Q: How does a small protein grip a helical surface that mixes oily side chains with positively charged arginines and lysines? The target is a Croceimicrobium sensor of an ECF-type sigma factor.

Target: MKKLLFLSSLFLFGFIVNAQPEDFKKVEAYKTKFITDELDLSPEEAQKFWPVYNEYNKKLNELHQKRMEGMSRREVHDKWDELDDATLEKIALEELQNQKKIAELKLEYYDKFKAALGSRKAATFYRIEIEFHRRLMESLGRRRGRP

Starting minibinder: DDDDDDDFFDDAVDALIPVARSIIEKALDSDVDPKNNPVVSLFIKLVNGDATDDEVEDLLYLLV

A: It has to bury nonpolar surface without stranding charges away from water. Every structure and outcome here is computed rather than measured.

Q: Does the binder variant with L16I, P18A and L60F bind more tightly than the start?

A: Yes, more tightly by prediction, so it becomes the running best. In binder helix 3, Phe60 trades target Leu140 for target Phe132 and His133, while Ile16 in helix 1 adds target Leu136. Ala18 has no lasting partner. Aromatic packing may help, but the whole binder also shifts.

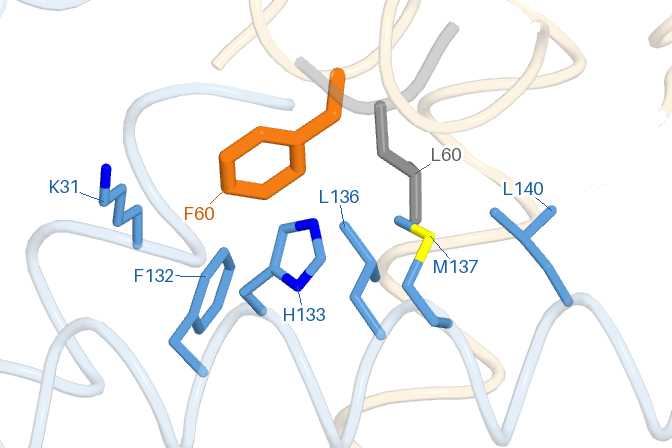
L60F, with the old side chain gray, the new one orange, and target residues including Phe132 and His133 blue. The close-ups each come from a single predicted structure, whose polar contacts are dashed; the text counts only contacts that most of the models share.

Q: Give me a call on L42K, Y61N and L62I: keep, cut, or indifferent?

A: Keep all three; predicted binding improves. Lys42 in helix 2 reaches target Met68, and Ile62 exchanges target Phe13 for target His64. The binder's smaller Asn61 retains only target His64. The pose moves again, so no single replacement earns the credit.

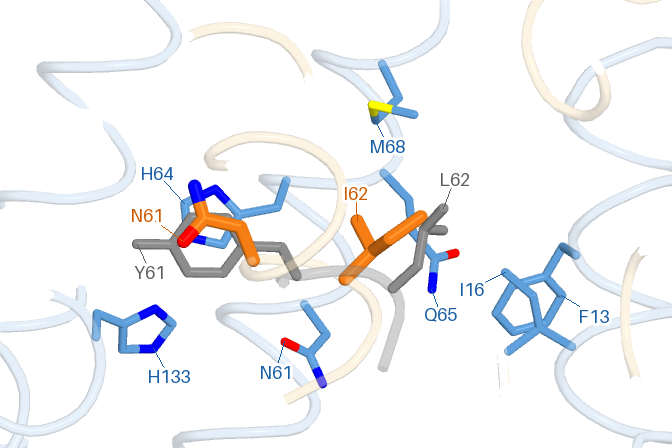
L62I and Y61N beside target His64, Gln65 and Met68.

Q: I only have budget for variants that improve binding. Does A27M, D54E and F60I qualify?

A: It doesn't; predicted binding goes down. Met27 loses target Phe15, although Glu54 adds a salt bridge to target Arg67 and Ile60 touches more neighbours. Contacts alone don't explain the drop.

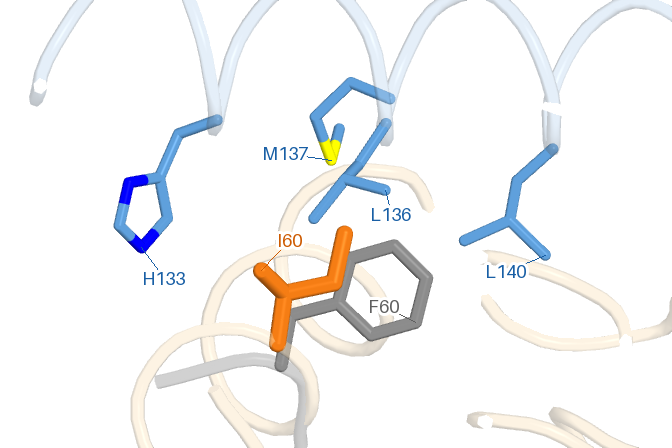
F60I among target His133, Leu136, Met137 and Leu140.

Q: Do D6G, K26Q and E57R tighten binding over the running best?

A: No, modelled binding is about as tight, so they are dropped. Salt bridges to target Arg135 and Arg73 disappear, as does packing against target Phe15. Arg57 meets target Met137, perhaps compensating.

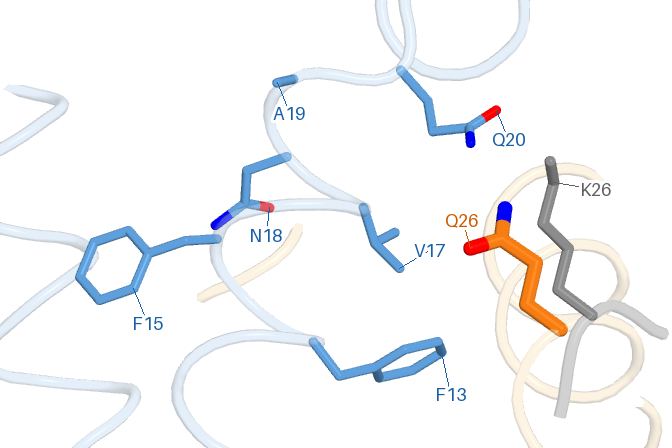
K26Q near target Phe15, Ala19 and Gln20.

Q: Keep or cut D2P, L63F and V64A?

A: Keep; predicted binding improves, giving a new running best. Phe63 rests against target Phe24 and Val27, where leucine only grazed the valine. Ala64 retains the backbone hydrogen bond to target Lys31, and Pro2 makes no steady contact. The larger ring plausibly fills a nonpolar patch.

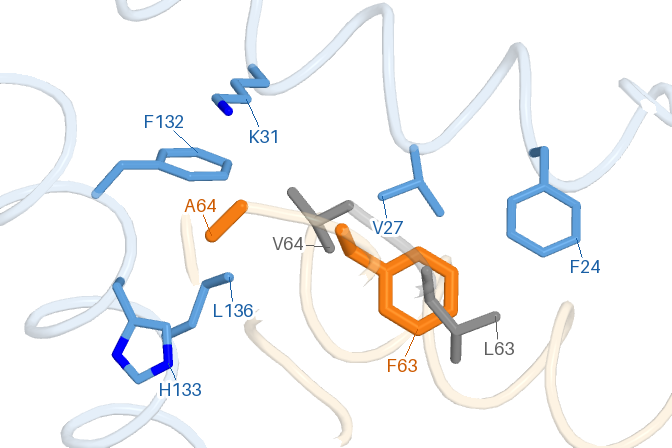
V64A and L63F with target Phe24, Val27 and Lys31.

Q: Do V13I, D31G and V56A earn a place in my budget?

A: They don't; computed binding falls. Ile13 adds target Ser139 and Leu140, but Ala56 gives up that same leucine, and position 31 stays off the interface. Crowding at 13 or a gap at 56 could be responsible.

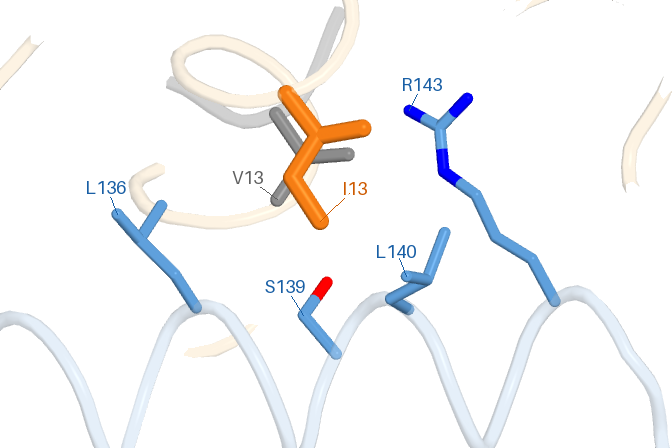
V13I beside target Leu136, Ser139, Leu140 and Arg143.

Q: Is binding tighter with A12K, V13K and E57R?

A: No, it is predicted to be far weaker, with no reliable placement. Ala12 lies against target Tyr30, and Val13 against target Leu136 and Arg143. Long, positive lysines probably suit neither the space nor the nearby charge.

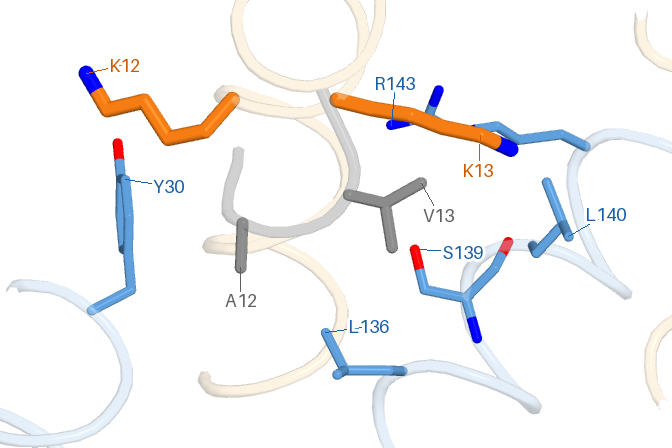
V13K and A12K laid onto the earlier pose, near target Tyr30, Leu136 and Arg143.

Q: What is your call on D5Q, F9W and N61H?

A: Cut; predicted binding worsens. Trp9 keeps phenylalanine's partners, so its bulk finds nothing new, and Gln5 remains peripheral. His61 loses asparagine's hydrogen bond to target His133, a possible cost.

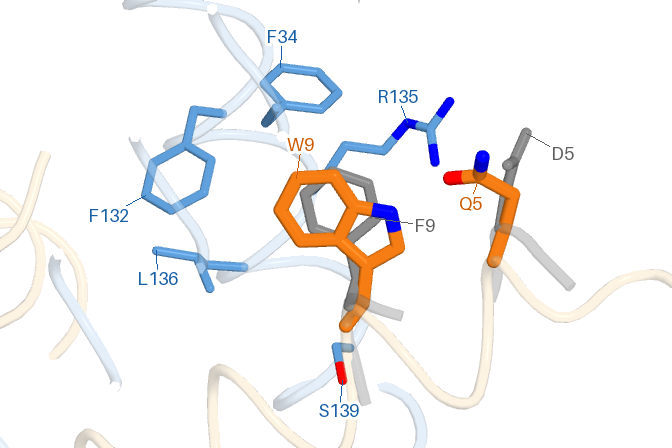
F9W and D5Q near target Phe34, Phe132 and Arg135.

Q: Does a variant with A15I, V56F and D58N qualify?

A: It doesn't; modelled binding falls sharply. Ile15 adds target Val27, Phe56 keeps valine's partners, and Asn58 loses the salt bridge to target Arg67. Lost charge pairing or extra bulk may be the trouble.

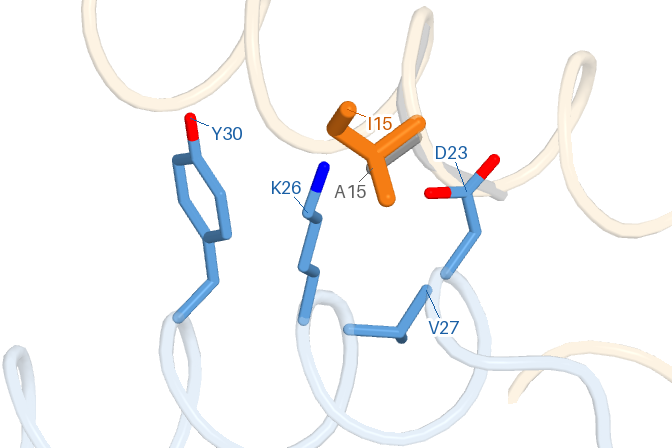
A15I beside target Lys26, Val27 and Tyr30.

Q: Do F9A, V13A and I62S give a tighter grip?

A: No, a far weaker one is predicted, and the pose is uncertain. Phe9 normally nestles among target Phe34, Phe132, Arg135 and Leu136. Trimming it along with Val13 and Ile62 likely strips nonpolar packing from both helices 1 and 3.

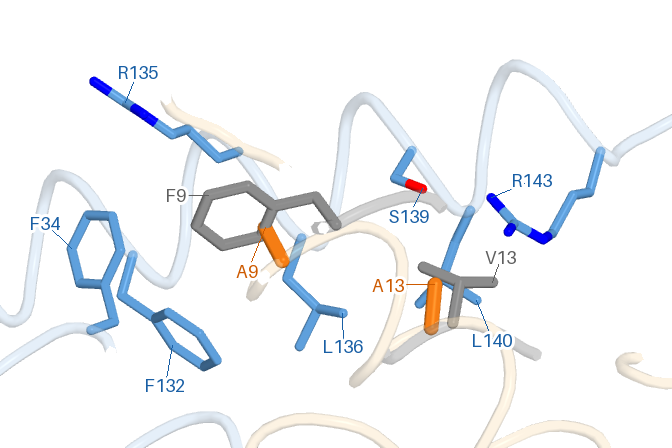
F9A and V13A laid onto the earlier pose, by target Phe34, Phe132 and Leu136.

Q: Keep, cut, or indifferent on D6F, A12K and D14L?

A: Cut; expected binding is much worse, without a dependable pose. The replacements remove aspartates that pair with target Arg135, Arg142 and Arg143, and again put lysine at 12. Either change could be the cause.

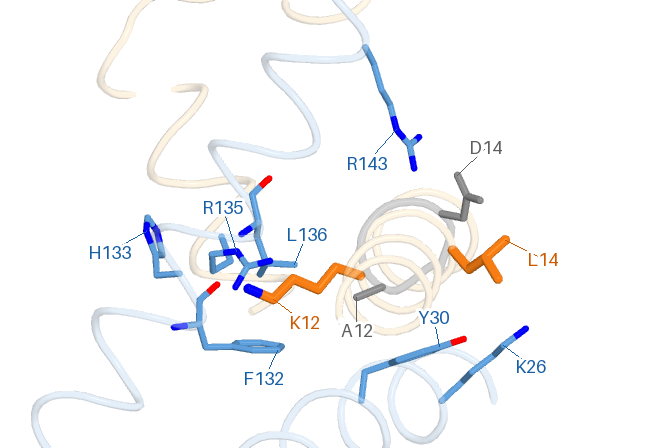
A12K and D14L laid onto the earlier pose, near target Tyr30 and Arg143.

Q: Should I spend on F9Y, I16L and D31F?

A: No; predicted binding drops steeply, and no trustworthy arrangement emerges. Tyrosine may bury a hydroxyl in Phe9's largely nonpolar pocket. Leu16 was compatible with the starting pose, but neither it nor Phe31 can be cleared.

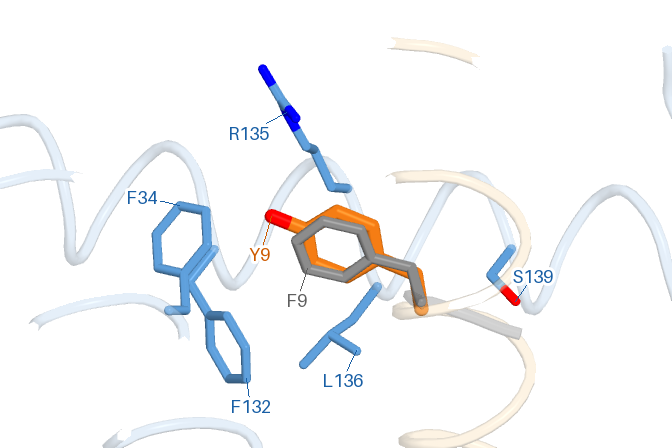
F9Y laid onto the earlier pose, among target Phe34, Phe132 and Leu136.

Q: Does the D53Y, N61Y and I62N variant bind more tightly?

A: No, far less tightly in the prediction. Tyr53 forfeits a salt bridge to target Arg146, Tyr61 the hydrogen bond to target His133, and Asn62 the packing against target His64 and Gln65. New ring contacts apparently cannot compensate.

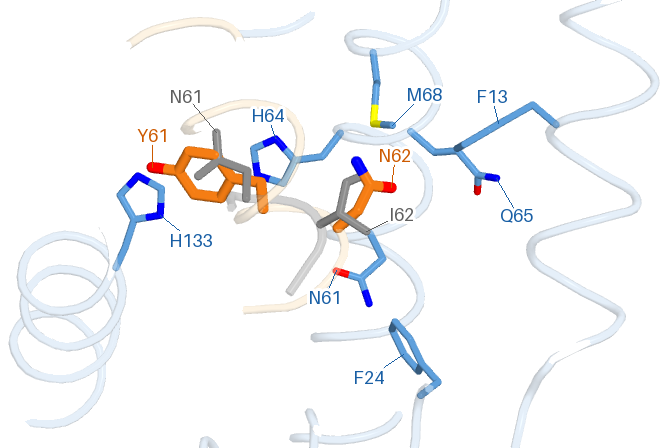
I62N and N61Y near target His64, Met68 and His133.

Q: Your call on V40I, E57R and F60W?

A: Cut; computed binding worsens greatly. Arg57 sits near target Arg73, where like charges repel, and Ile40 has no steady partner. Trp60 reaches target His133 while binder Asn61 loses its hydrogen bond there, suggesting an oversized ring.

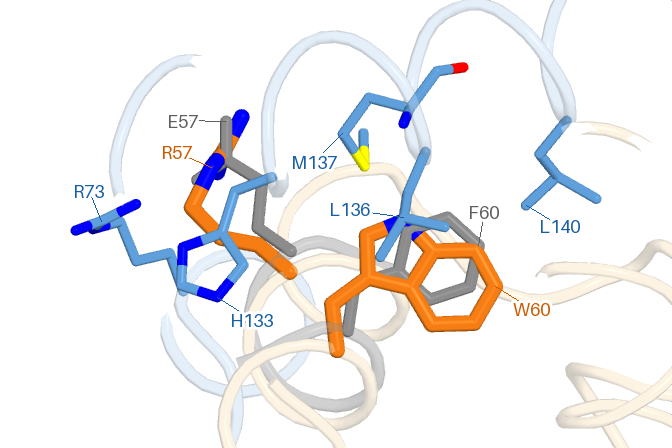
F60W and E57R with target Arg73, His133 and Met137.

Q: Do F8L, A15S and E55A qualify for the budget?

A: They don't; predicted binding goes far down. Leu8 keeps target Tyr30 but loses target Lys33 and Phe34, and Ser15 leaves target Lys26 and Tyr30 for target Asp23. These losses seem to outweigh removing Glu55's repulsion with target Glu75.

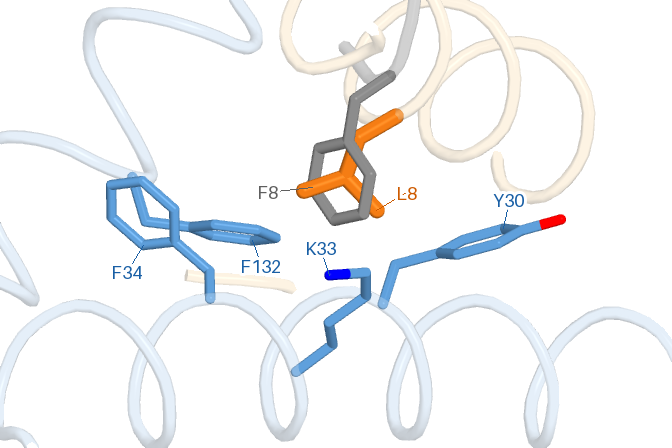
F8L beside target Tyr30, Lys33 and Phe34.

Q: Is binding tighter with D11N, D31G and E57R?

A: No, about as tight by prediction, so the running best stands. Asn11 still touches target Tyr30, Gly31 remains unengaged, and Arg57 preserves glutamate's contacts with target His133 and Met137. Negative charge at 11 and 57 appears dispensable.

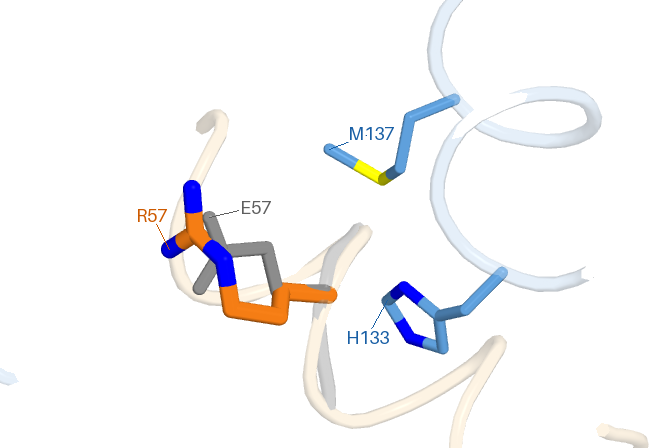
E57R against target His133 and Met137.

Q: Keep or cut F8I, D14E and D53S?

A: Cut; modelled binding worsens. Glu14 preserves the salt bridge to target Arg143, but Ser53 loses the one to target Arg146. Ile8, like leucine, misses target Phe34, which suggests the ring's reach matters.

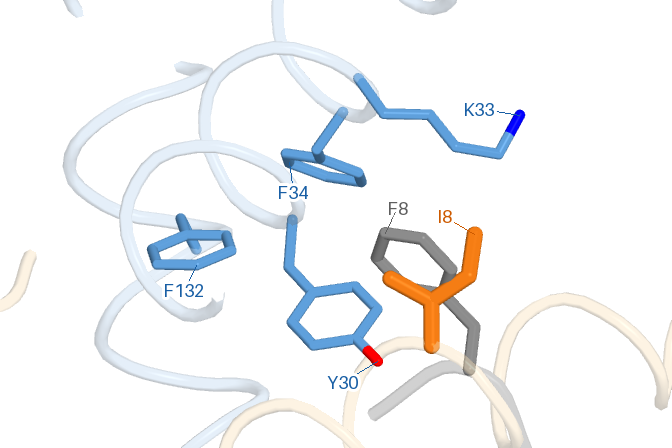
F8I near target Tyr30, Lys33 and Phe34.

Q: Are D10L, A51I and E57H worth funding?

A: No; predicted binding is far lower, leaving the pose unresolved. Asp10 hydrogen-bonds to target Ser139 and pairs with target Arg142, and leucine's side chain can do neither. That is a plausible cause, though Ile51 or His57 may contribute.

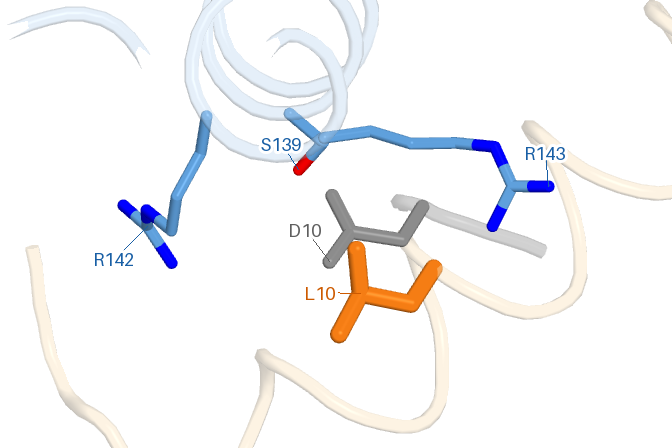
D10L laid onto the earlier pose, beside target Ser139, Arg142 and Arg143.

Q: Which design comes out best overall?

A: The one carrying D2P, L16I, P18A, L42K, L60F, Y61N, L62I, L63F and V64A, predicted to bind far better than the start.

Final sequence: DPDDDDDFFDDAVDAIIAVARSIIEKALDSDVDPKNNPVVSKFIKLVNGDATDDEVEDLFNIFA

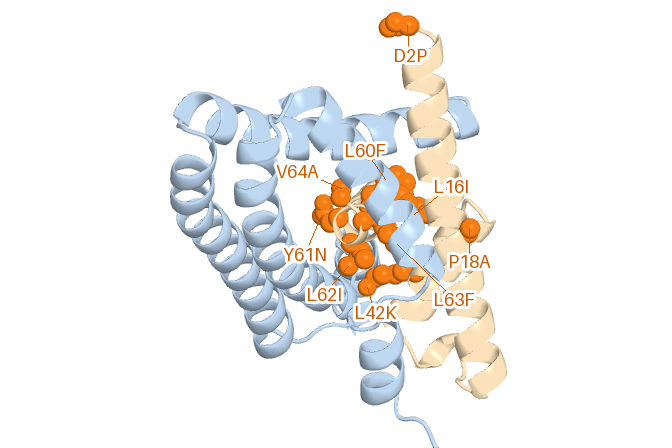
The final complex, with the target pale blue, the binder pale orange, and side chains changed from the start as orange spheres.

Q: What does this target want from a binder?

A: Replacements come in groups, so individual roles are inferred. In helix 1, the predictions favor Phe8 and Phe9 around target Phe34, compact Ala12, Val13 and Ala15, and Ile16 against target Val27 and Leu136. Acids at 10 and 14 meet target Arg142 and Arg143.

In helix 3, they favor Val56 and Phe60 against target Met137 and Leu140, Asn61 bonding to target His133, Ile62 on target Met68, and Phe63 on target Phe24 and Val27. Acids at 53 and 58 pair with further target arginines. They disfavor lysines at 12 and 13, removing those paired acids, and either shrinking or enlarging the rings at 9 and 60.